An arginine on one of the target's strands offers a binder two things at once: a backbone to pair with and a positive charge to match. The target is a cysteine dioxygenase family protein from Allopusillimonas, possibly a single domain of it, and the binder was a 75-residue minibinder. Every structure and outcome described here was computed, and none was measured.

Target sequence: MARKIDLACQGAADKLPQAVARILCEQGSDAVLLTPEQCKGNDQCYTRHLLYADPAGRYTVVAIVWSPGQQTPVHAHYTWCAYRVFSGSLEEDRYQWDAGHACAHHGATVARVAGQTGFGHAGMDQIHRLRNTSAHPAISIHVYGVDAARVSTHVNRLAPEAHESQREAELA

Starting binder: MAKKLKRRVRALARELKQNPGVFSGPYEEFYQKAEQRLEELKASGDEDSEEAKEIAAFMAELKRLMQRAFAKKGR

Here is the predicted structure of the unmutated complex.
């Protein structure tokens, strides 16, 4: 997996996210071995486990564990990304940015079952939310175009829905 | 905002001691909301207020902890 991603990084930058999604798709279900610890989530929020950090800092691979009902906020990305559902299922809600009102409007929802992939470029043209709406845990494998120290700060770019001002009370 | 950020800094520090190489999602969101608040204070001319200074200080600490979550571990 990492060797194929390393080769893809030498190619065209604008095609990198879809190339990585293809690599994730081609690995099959038996090509990624997660330890029992890497499959553990928590009941507060989705949990990221570091799987691989490119020594040159070009990309980082994580597993994300989604207990039932867990989701991301609505967000775009500061970098390119690709993911594959490893087990269980996720729903991907897709949004369009309304620059005039600085908010995101829901467009469509796509179901992702194990083996299916998604990818995105940096910027506001691709906005989504991932959710585990099932009664079972889900795990997905994600590749982000940043070094490991920046995964927590330089990937997800909040893109609030029109009604998300009501959600600021959650911080109280 | 600053008191909420202080609680999040302490919570993340505890989490990192217990679970190296693992990072829960909510801290990134709180960091970005703090950035938005600081931009609001700049726009209103309050960038030198005590609120702005406290937010900036706790934001910086939260960022340092967040970046350490996946830093090389010596374990």
């Amino acid at each position: 997996m990492a060797r194929k991603i390393d080769l893809a990084c030498q190619g065209a930058a604008d095609k990198l996210p879809q190339a990585v999604a293809r690599i994730l798709c081609e690995q099959g279900s038996d090509a990624v071995l997660l330890t029992p610890e890497q499959c553990k989530g928590n009941d507060q929020c989705y949990t990221r486990h570091l799987l691989y950090a490119d020594p040159a800092g070009r990309y980082t691979v994580v597993a994300i564990v989604w207990s039932p009902g867990q989701q991301t906020p609505v967000h775009a990305h500061y970098t390119w990304c690709a993911y594959r559902v490893f087990s269980g299922s996720l729903e991907e809600d897709r949004y369009q940015w309304d620059a005039g009102h600085a908010c995101a409007h829901h467009g469509a929802t796509v179901a992702r079952v194990a083996g299916q992939t998604g990818f995105g470029h940096a910027g506001m043209d691709q906005i989504h939310r991932l959710r585990n709406t099932s009664a079972h845990p889900a795990i997905s494998i994600h590749v982000y175009g940043v070094d490991a120290a920046r995964v927590s700060t330089h990937v997800n770019r909040l893109a609030p829905e029109a009604h998300e001002s009501q959600r600021e009370a959650e911080l109280a | 905002m600053a008191k909420k950020l202080k609680r999040r800094v302490r919570a993340l520090a505890r989490e990192l001691k217990q679970n190296p190489g693992v990072f829960s999602g909510p801290y990134e969101e709180f960091y970005q909301k703090a950035e938005q608040r600081l931009e609001e204070l700049k726009a209103s001319g309050d960038e030198d207020s005590e609120e702005a200074k406290e937010i900036a200080a706790f934001m910086a600490e939260l960022k340092r902890l967040m970046q350490r979550a996946f830093a090389k571990k010596g374990r």

That arginine is Arg48. At the start, it paired backbones with the binder's Phe23 and formed a salt bridge with the binder's Glu28. The binder's second helix reached the target's Asn156 and Leu158, while its third lay against Ala148, Ala149 and Ser152.

A script chose the substitutions, making each variant from the best design so far, called the reference. Substituted residues always belong to the binder, and the residues they touch belong to the target.

## Variant 1: the strand and two helices

This variant changed phenylalanine 23 to isoleucine, glutamate 29 to aspartate, glutamine 36 to histidine and leucine 62 to phenylalanine. Phe23 had rested against Arg48 and Ser152, and Glu29 against Leu158. The other two had no lasting contacts.

Predicted affinity increased greatly, and this became the reference, with all four substitutions carried forward. The binder shifted. Ile23 kept the backbone pairing and met Val151, His36 lay on Leu158 and Pro160, and Phe62 reached Thr153, while Asp29 only grazed the target. The binder's Glu35 and Glu39 gained hydrogen bonds to Tyr78, although Ser24 lost its bond to Asn42. Rings at previously idle positions plausibly broadened the interface, but no single substitution can take the credit.

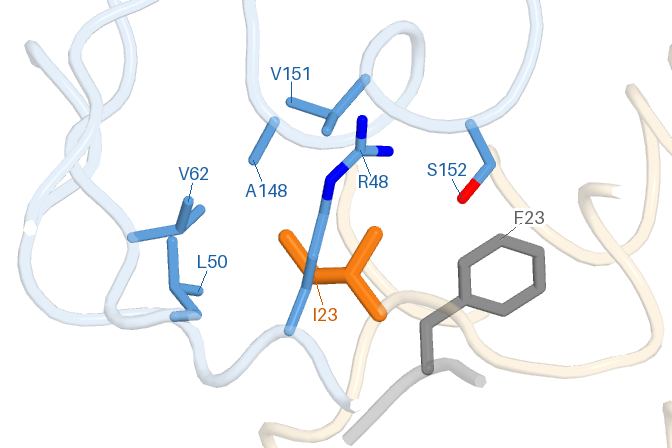
Phenylalanine 23 to isoleucine near the target's Arg48, Leu50 and Val151, with the old side chain gray, the new one orange and target residues blue. Each close-up shows one of several predicted models, with close polar atoms joined by dashes; the discussion ignores those that don't recur across predictions.

## Variant 2: positions 33 and 47

Next came lysine 33 to arginine and glutamate 47 to proline. Lys33 had brushed Leu158, and Glu47 sat in a loop with no regular partner.

The pair was predicted to be neutral, and the reference stayed. Arg33 settled against Leu158, while Pro47 stayed clear of the target. Small gains elsewhere, including a hydrogen bond from the binder's Glu28 to Tyr46, made no evident difference. Both positions seem peripheral.

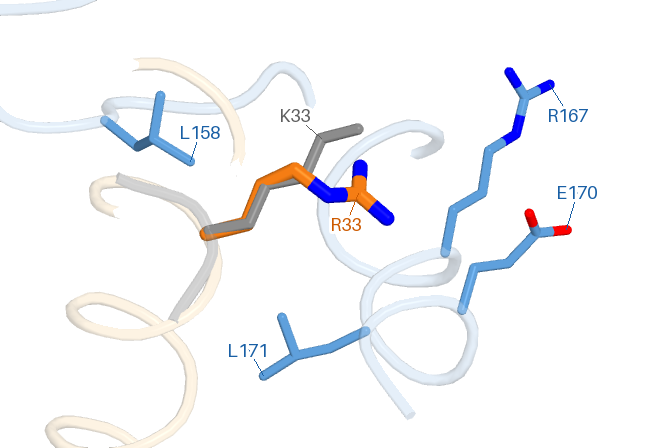
Lysine 33 to arginine, with the target's Leu158, Arg167, Glu170 and Leu171.

## Variant 3: the start of the second helix

Glycine 25 to glutamine was paired with aspartate 29 to valine. Gly25 had lightly touched Cys45 and Tyr46, and Asp29 had skimmed Tyr46 and Pro73.

This variant was far inferior by the score. Gln25 made a hydrogen bond to Arg48 involving the backbone, and Val29 met Leu158, but the binder moved, separating Ile23 from Val151 and Glu35 from Tyr78. Glycine may allow a close approach to the target's loop that a side chain disturbs.

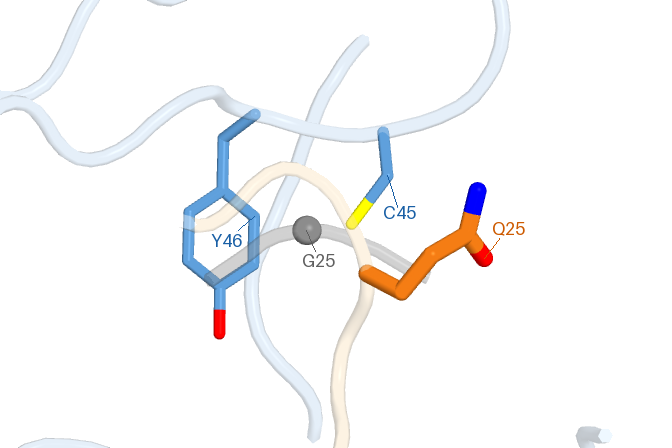
Glycine 25 to glutamine beside the target's Cys45 and Tyr46.

## Variant 4: positions 23 and 25

Here the substitutions were isoleucine 23 to tyrosine and glycine 25 to aspartate. Ile23 had paired with Arg48 and leaned on Val151, with Gly25 just reaching Cys45 and Tyr46.

They were predicted to weaken binding sharply. No reliable arrangement of the complex emerged, so there were no new contacts to read. Tyrosine's hydroxyl may fit poorly beside Val151, and position 25 had again acquired a side chain.

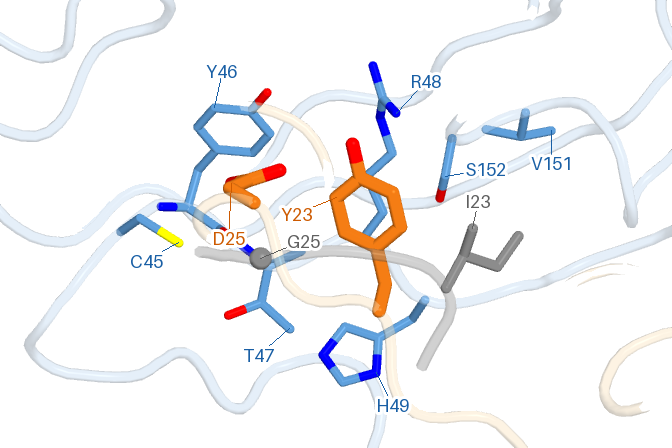
Isoleucine 23 to tyrosine and glycine 25 to aspartate, laid onto the reference pose near the target's Tyr46, Arg48 and Val151.

## Variant 5: positions 26, 28, 33 and 62

This set comprised proline 26 to tyrosine, glutamate 28 to arginine, lysine 33 to arginine and phenylalanine 62 to leucine. Pro26 had contacted Cys45, Lys33 had grazed Leu158, and Phe62 had covered Thr153. Besides its salt bridge, Glu28 had touched Ser152 and hydrogen-bonded to Asn156.

Predicted affinity decreased steeply, and the binder could not be placed with confidence. Charge reversal is the natural suspect, since Arg28 would face the positive Arg48. Arg33 had already been tolerated in variant 2.

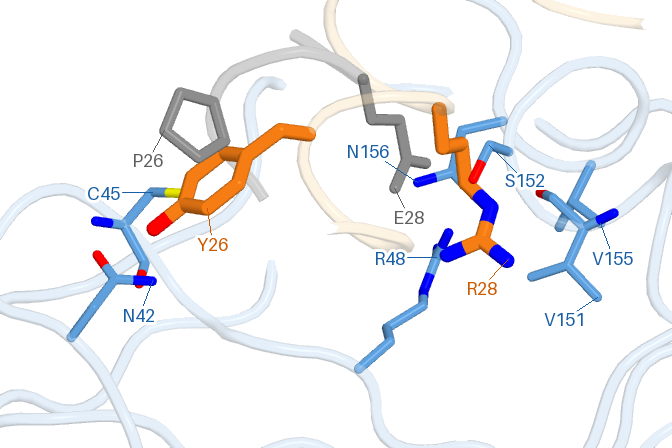
Glutamate 28 to arginine and proline 26 to tyrosine, overlaid on the reference pose with the target's Cys45, Arg48 and Asn156.

## Variant 6: the partners of Arg48

Isoleucine 23 to threonine and glutamate 28 to lysine altered both Arg48's backbone partner and its salt-bridge partner.

The combination was predicted to be strongly deleterious and left the binding mode unresolved. Lysine would probably repel Arg48. Threonine keeps isoleucine's branched shape, which suits strands, but offers Val151 less nonpolar surface.

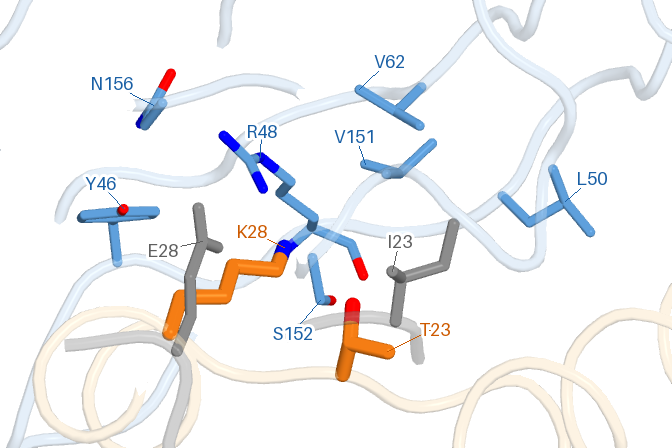
Glutamate 28 to lysine and isoleucine 23 to threonine, placed on the reference pose near the target's Arg48, Val151 and Ser152.

## Variant 7: positions 28, 36, 39 and 70

The script changed glutamate 28 to phenylalanine, histidine 36 to lysine, glutamate 39 to leucine and phenylalanine 70 to tyrosine. Glu28 had bridged to Arg48, and His36 had lain on Leu158 and Pro160. Glu39 had bonded to Tyr78 and formed a salt bridge with Arg157, while Phe70 had covered Leu50, Ala148 and Ala149.

These changes were predicted to impair binding severely, and the binder docked differently. Phe28 landed among Pro73, His75, Asn156 and Leu158, Lys36 went to Asp43 and Gln44, and Leu39 just reached Gln71. Tyr70 lodged by Trp97, Met124, Arg157 and Pro160. The new contacts apparently could not replace the old ones, which included the salt bridges.

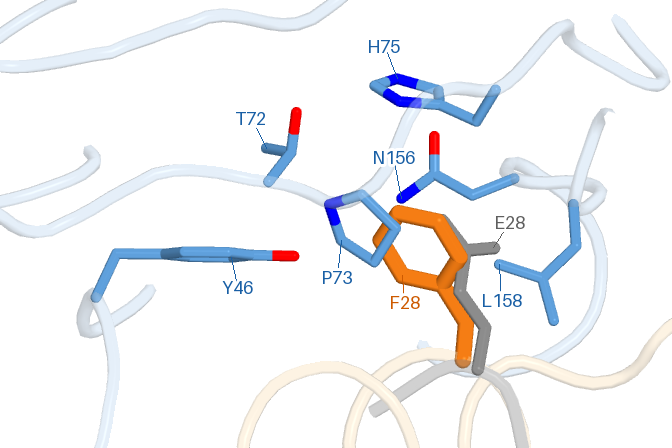
Glutamate 28 to phenylalanine, with the old binder laid onto the new pose by the target's Pro73, His75, Asn156 and Leu158.

## Variant 8: positions 23, 28, 32 and 35

This variant combined isoleucine 23 to lysine, glutamate 28 to isoleucine, glutamine 32 to arginine and glutamate 35 to glutamine. The first two had held Arg48. Gln32 had brushed Pro73, Asn156 and Leu158, and Glu35 had bonded to Tyr78.

By the score it was much inferior, with no trustworthy model of the complex. Removing an acid from beside Arg48 while adding a lysine nearby probably spoiled the charge match.

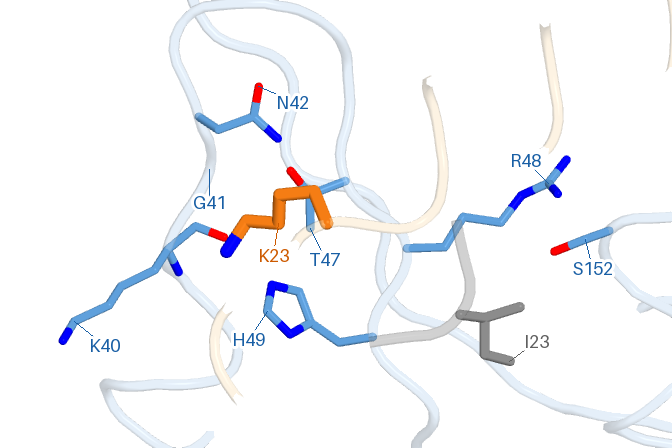
Isoleucine 23 to lysine, superimposed on the reference pose near the target's Thr47, Arg48 and His49.

## Variant 9: positions 21 and 66

Glycine 21 to proline came with methionine 66 to lysine. Gly21 had shared a backbone hydrogen bond with Leu50, and Met66 had lightly touched Ala149 and Ser152.

Predicted affinity decreased markedly, and the binder's position became uncertain. Proline has no amide hydrogen and restricts the backbone, so it may have disrupted the pairing. Lysine could also be unwelcome near the target's Arg150.

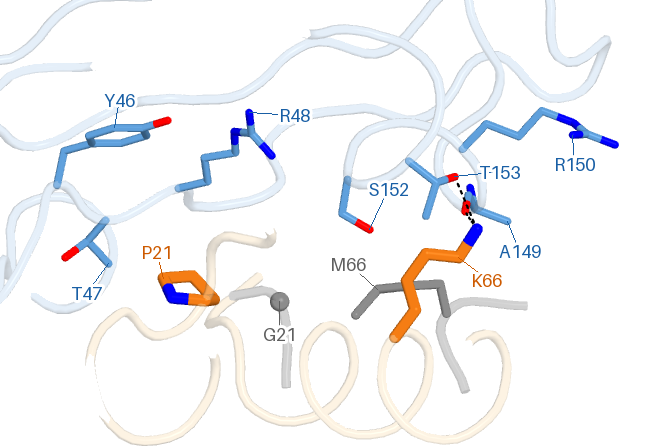
Methionine 66 to lysine and glycine 21 to proline, with the target's Arg48, Ala149, Arg150 and Ser152.

## Variant 10: positions 23, 31, 35 and 62

The substitutions were isoleucine 23 to methionine, tyrosine 31 to asparagine, glutamate 35 to arginine and phenylalanine 62 to tyrosine. Ile23 had met Arg48 and Val151, Glu35 had engaged Tyr78, and both Tyr31 and Phe62 had rested on Thr153.

Together they were predicted to weaken binding greatly, and no dependable placement was found. One possible cause is that both rings around Thr153 changed, one to a small amide and the other to a more polar ring.

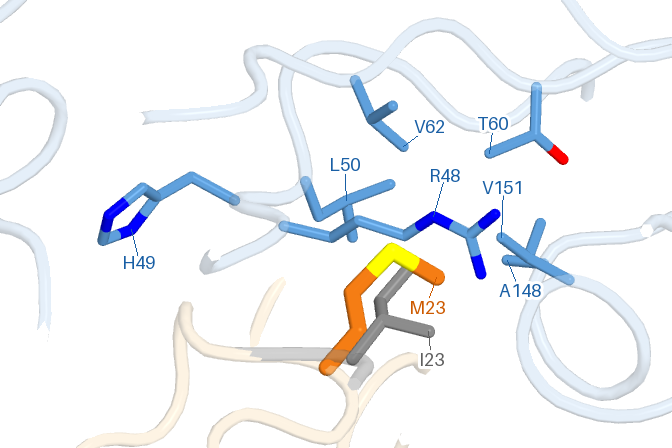
Isoleucine 23 to methionine among the target's Arg48, Leu50, Val62 and Val151.

## Variant 11: positions 22, 23, 35 and 70

This time the changes were valine 22 to glutamate, isoleucine 23 to arginine, glutamate 35 to lysine and phenylalanine 70 to tryptophan. Val22 had skimmed Thr47, Arg48 and His49, next to Ile23's contact with Val151. Glu35 had bonded to Tyr78, and Phe70 had occupied the patch around Leu50.

The set was predicted to be highly deleterious, and the docking was indeterminate. The binder's strand had traded branched, nonpolar residues for charged ones, possibly loosening the pairing and setting Arg23 against the like charge of Arg48.

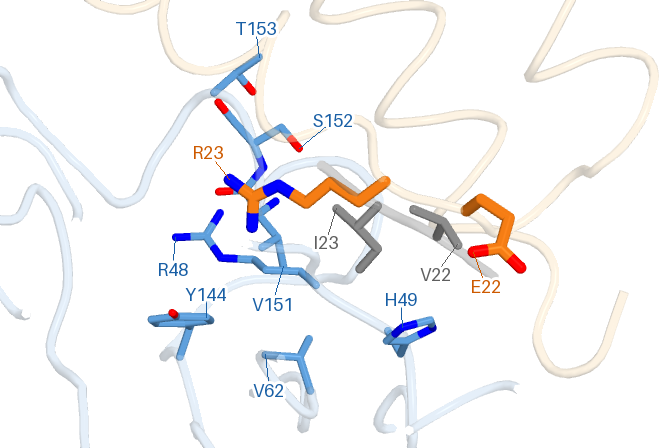
Isoleucine 23 to arginine and valine 22 to glutamate, laid onto the reference pose by the target's Arg48, His49 and Val151.

## Variant 12: positions 31 and 39

Tyrosine 31 to arginine was tried with glutamate 39 to isoleucine. Tyr31 had sat against Thr153, and Glu39 had engaged Tyr78 and Arg157.

A large decrease in predicted affinity followed, without a credible structure for the complex. As in variant 10, losing the ring at 31 may have removed a broad packing surface. Isoleucine also cannot reproduce Glu39's polar contacts.

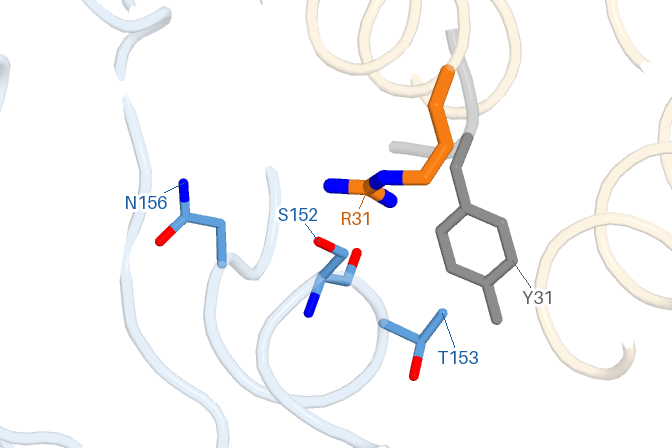
Tyrosine 31 to arginine beside the target's Ser152, Thr153 and Asn156.

## Variant 13: the strand and the third helix

Isoleucine 23 to tryptophan joined methionine 66 to leucine, phenylalanine 70 to tyrosine and alanine 71 to valine. Ile23 had contacted Arg48 and Val151, and Phe70 had covered Leu50, Ala148 and Ala149. Met66 and Ala71 had both grazed Ala149.

This was predicted to impair binding heavily, and how the chains would meet remained unclear. Larger side chains at 23 and 70 may have crowded the same nonpolar region.

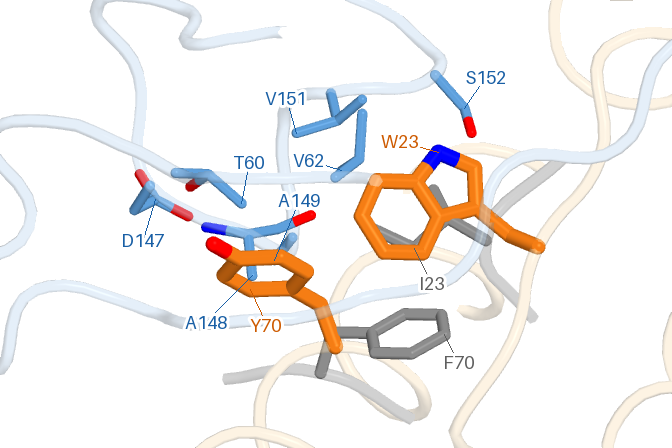
Isoleucine 23 to tryptophan and phenylalanine 70 to tyrosine, overlaid on the reference pose near the target's Ala148, Ala149 and Val151.

## Variant 14: positions 32, 39, 66 and 71

This variant made glutamine 32 to valine, glutamate 39 to leucine, methionine 66 to leucine and alanine 71 to lysine. Only Glu39 had held firm contacts, with Tyr78 and Arg157. Gln32 had hovered by Asn156 and Leu158, and the other two by Ala149.

It was inferior by the score, by a clear but more moderate margin. Val32 pressed against Asn156 and Leu158, and Leu66 remained marginal. Leu39 and Lys71 found no stable partners, and the binder's Gln67 lost Ala149. The added packing probably did not repay the contacts lost.

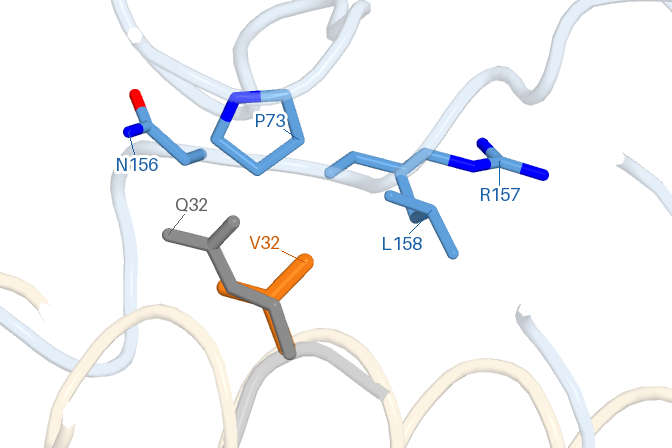
Glutamine 32 to valine, with the target's Pro73, Asn156, Arg157 and Leu158.

## Variant 15: positions 26 and 35

Proline 26 to lysine accompanied glutamate 35 to histidine. Pro26 had rested on Cys45, while Glu35 had both touched and hydrogen-bonded to Tyr78.

The pair was predicted to strengthen binding clearly, and both substitutions passed into a new reference. Lys26 hydrogen-bonded to Gln44, and His35 lay against Tyr78 without the earlier bond. The binder's Val22 regained His49, Ile23 moved from Val151 to Arg48, and Glu28 bonded to Tyr46, although Glu39 lost its salt bridge to Arg157. Lysine's reach and histidine's flat ring may each suit these surfaces, but their effects were not separated.

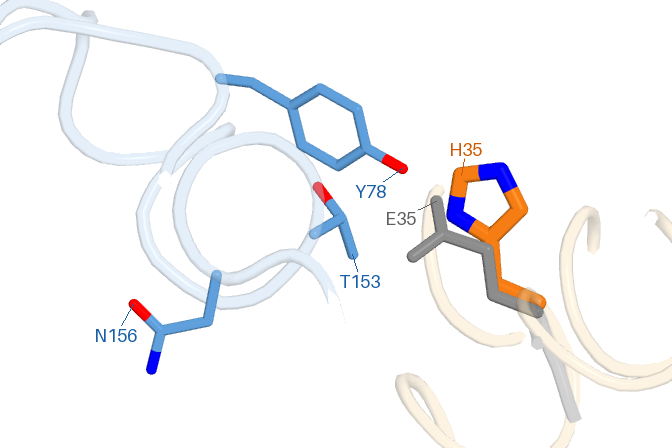
Glutamate 35 to histidine near the target's Tyr78, Thr153 and Asn156.

## Variant 16: positions 23, 24, 28 and 67

The changes were isoleucine 23 to valine, serine 24 to glycine, glutamate 28 to glutamine and glutamine 67 to tryptophan. Ile23 and Glu28 had held Arg48, with Glu28 also bonding to Tyr46 and Ser152. Ser24 had brushed Asn42, Cys45 and Tyr46, and Gln67 had touched Ala149.

Predicted affinity decreased drastically, and no convincing complex formed in the model. Glutamine keeps glutamate's shape without its charge, which again points toward the salt bridge, though a more flexible strand or the bulky tryptophan could share the blame.

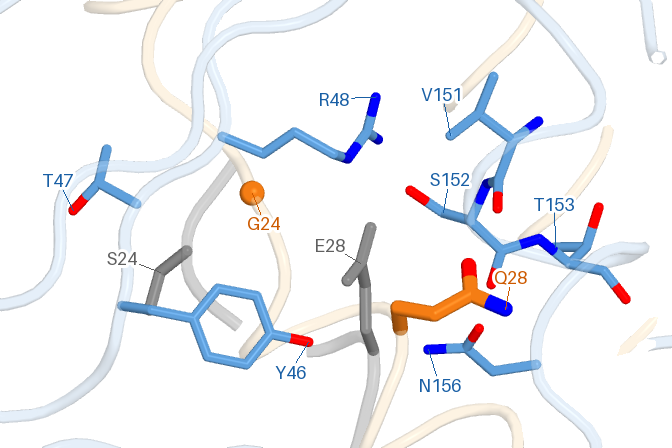
Glutamate 28 to glutamine and serine 24 to glycine, placed on the reference pose by the target's Tyr46, Arg48 and Ser152.

## What this target wants

The best design was variant 15, which also carried the four substitutions of variant 1. It was far superior to the start by the score, and its interface was modelled with confidence.

Final binder: MAKKLKRRVRALARELKQNPGVISGKYEDFYQKAHHRLEELKASGDEDSEEAKEIAAFMAEFKRLMQRAFAKKGR

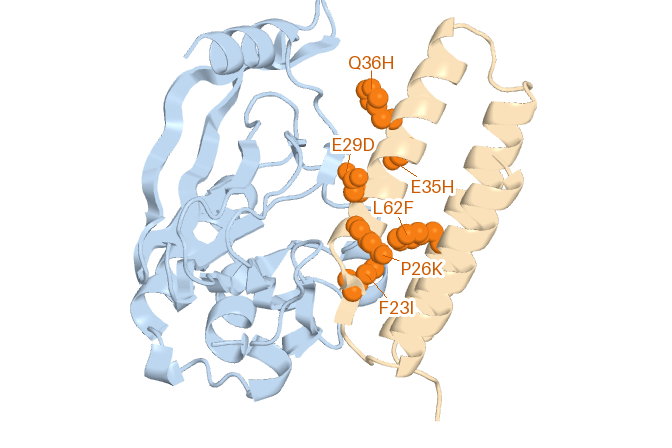
The final complex, with the target pale blue, the binder pale orange and the side chains that differ from the start as orange spheres.

The predictions favor a short binder strand paired with the target's Arg48 and Leu50, using Gly21, Val22 and a nonpolar residue at 23, where isoleucine featured in the best designs. They also favor glycine at 25 against Tyr46 and glutamate at 28 facing Arg48. Every variant that replaced either fared much worse, although always with other substitutions present.

Around that core, the models favor rings on the binder: Tyr31 and Phe62 on Thr153, His35 on Tyr78, His36 on Leu158 and Pro160, and Phe70 on Leu50, Ala148 and Ala149. Lys26 adds a polar link to Gln44, and Met66 and Gln67 cover Ala149.

The computed results argue against positive charge at binder positions 23 and 28, proline at 21, larger rings at 23 or 70, and nonpolar replacements for Glu39, even though its salt bridge proved dispensable. Because substitutions came in groups, these remain inferences, and whether any of the designs really binds is unknown.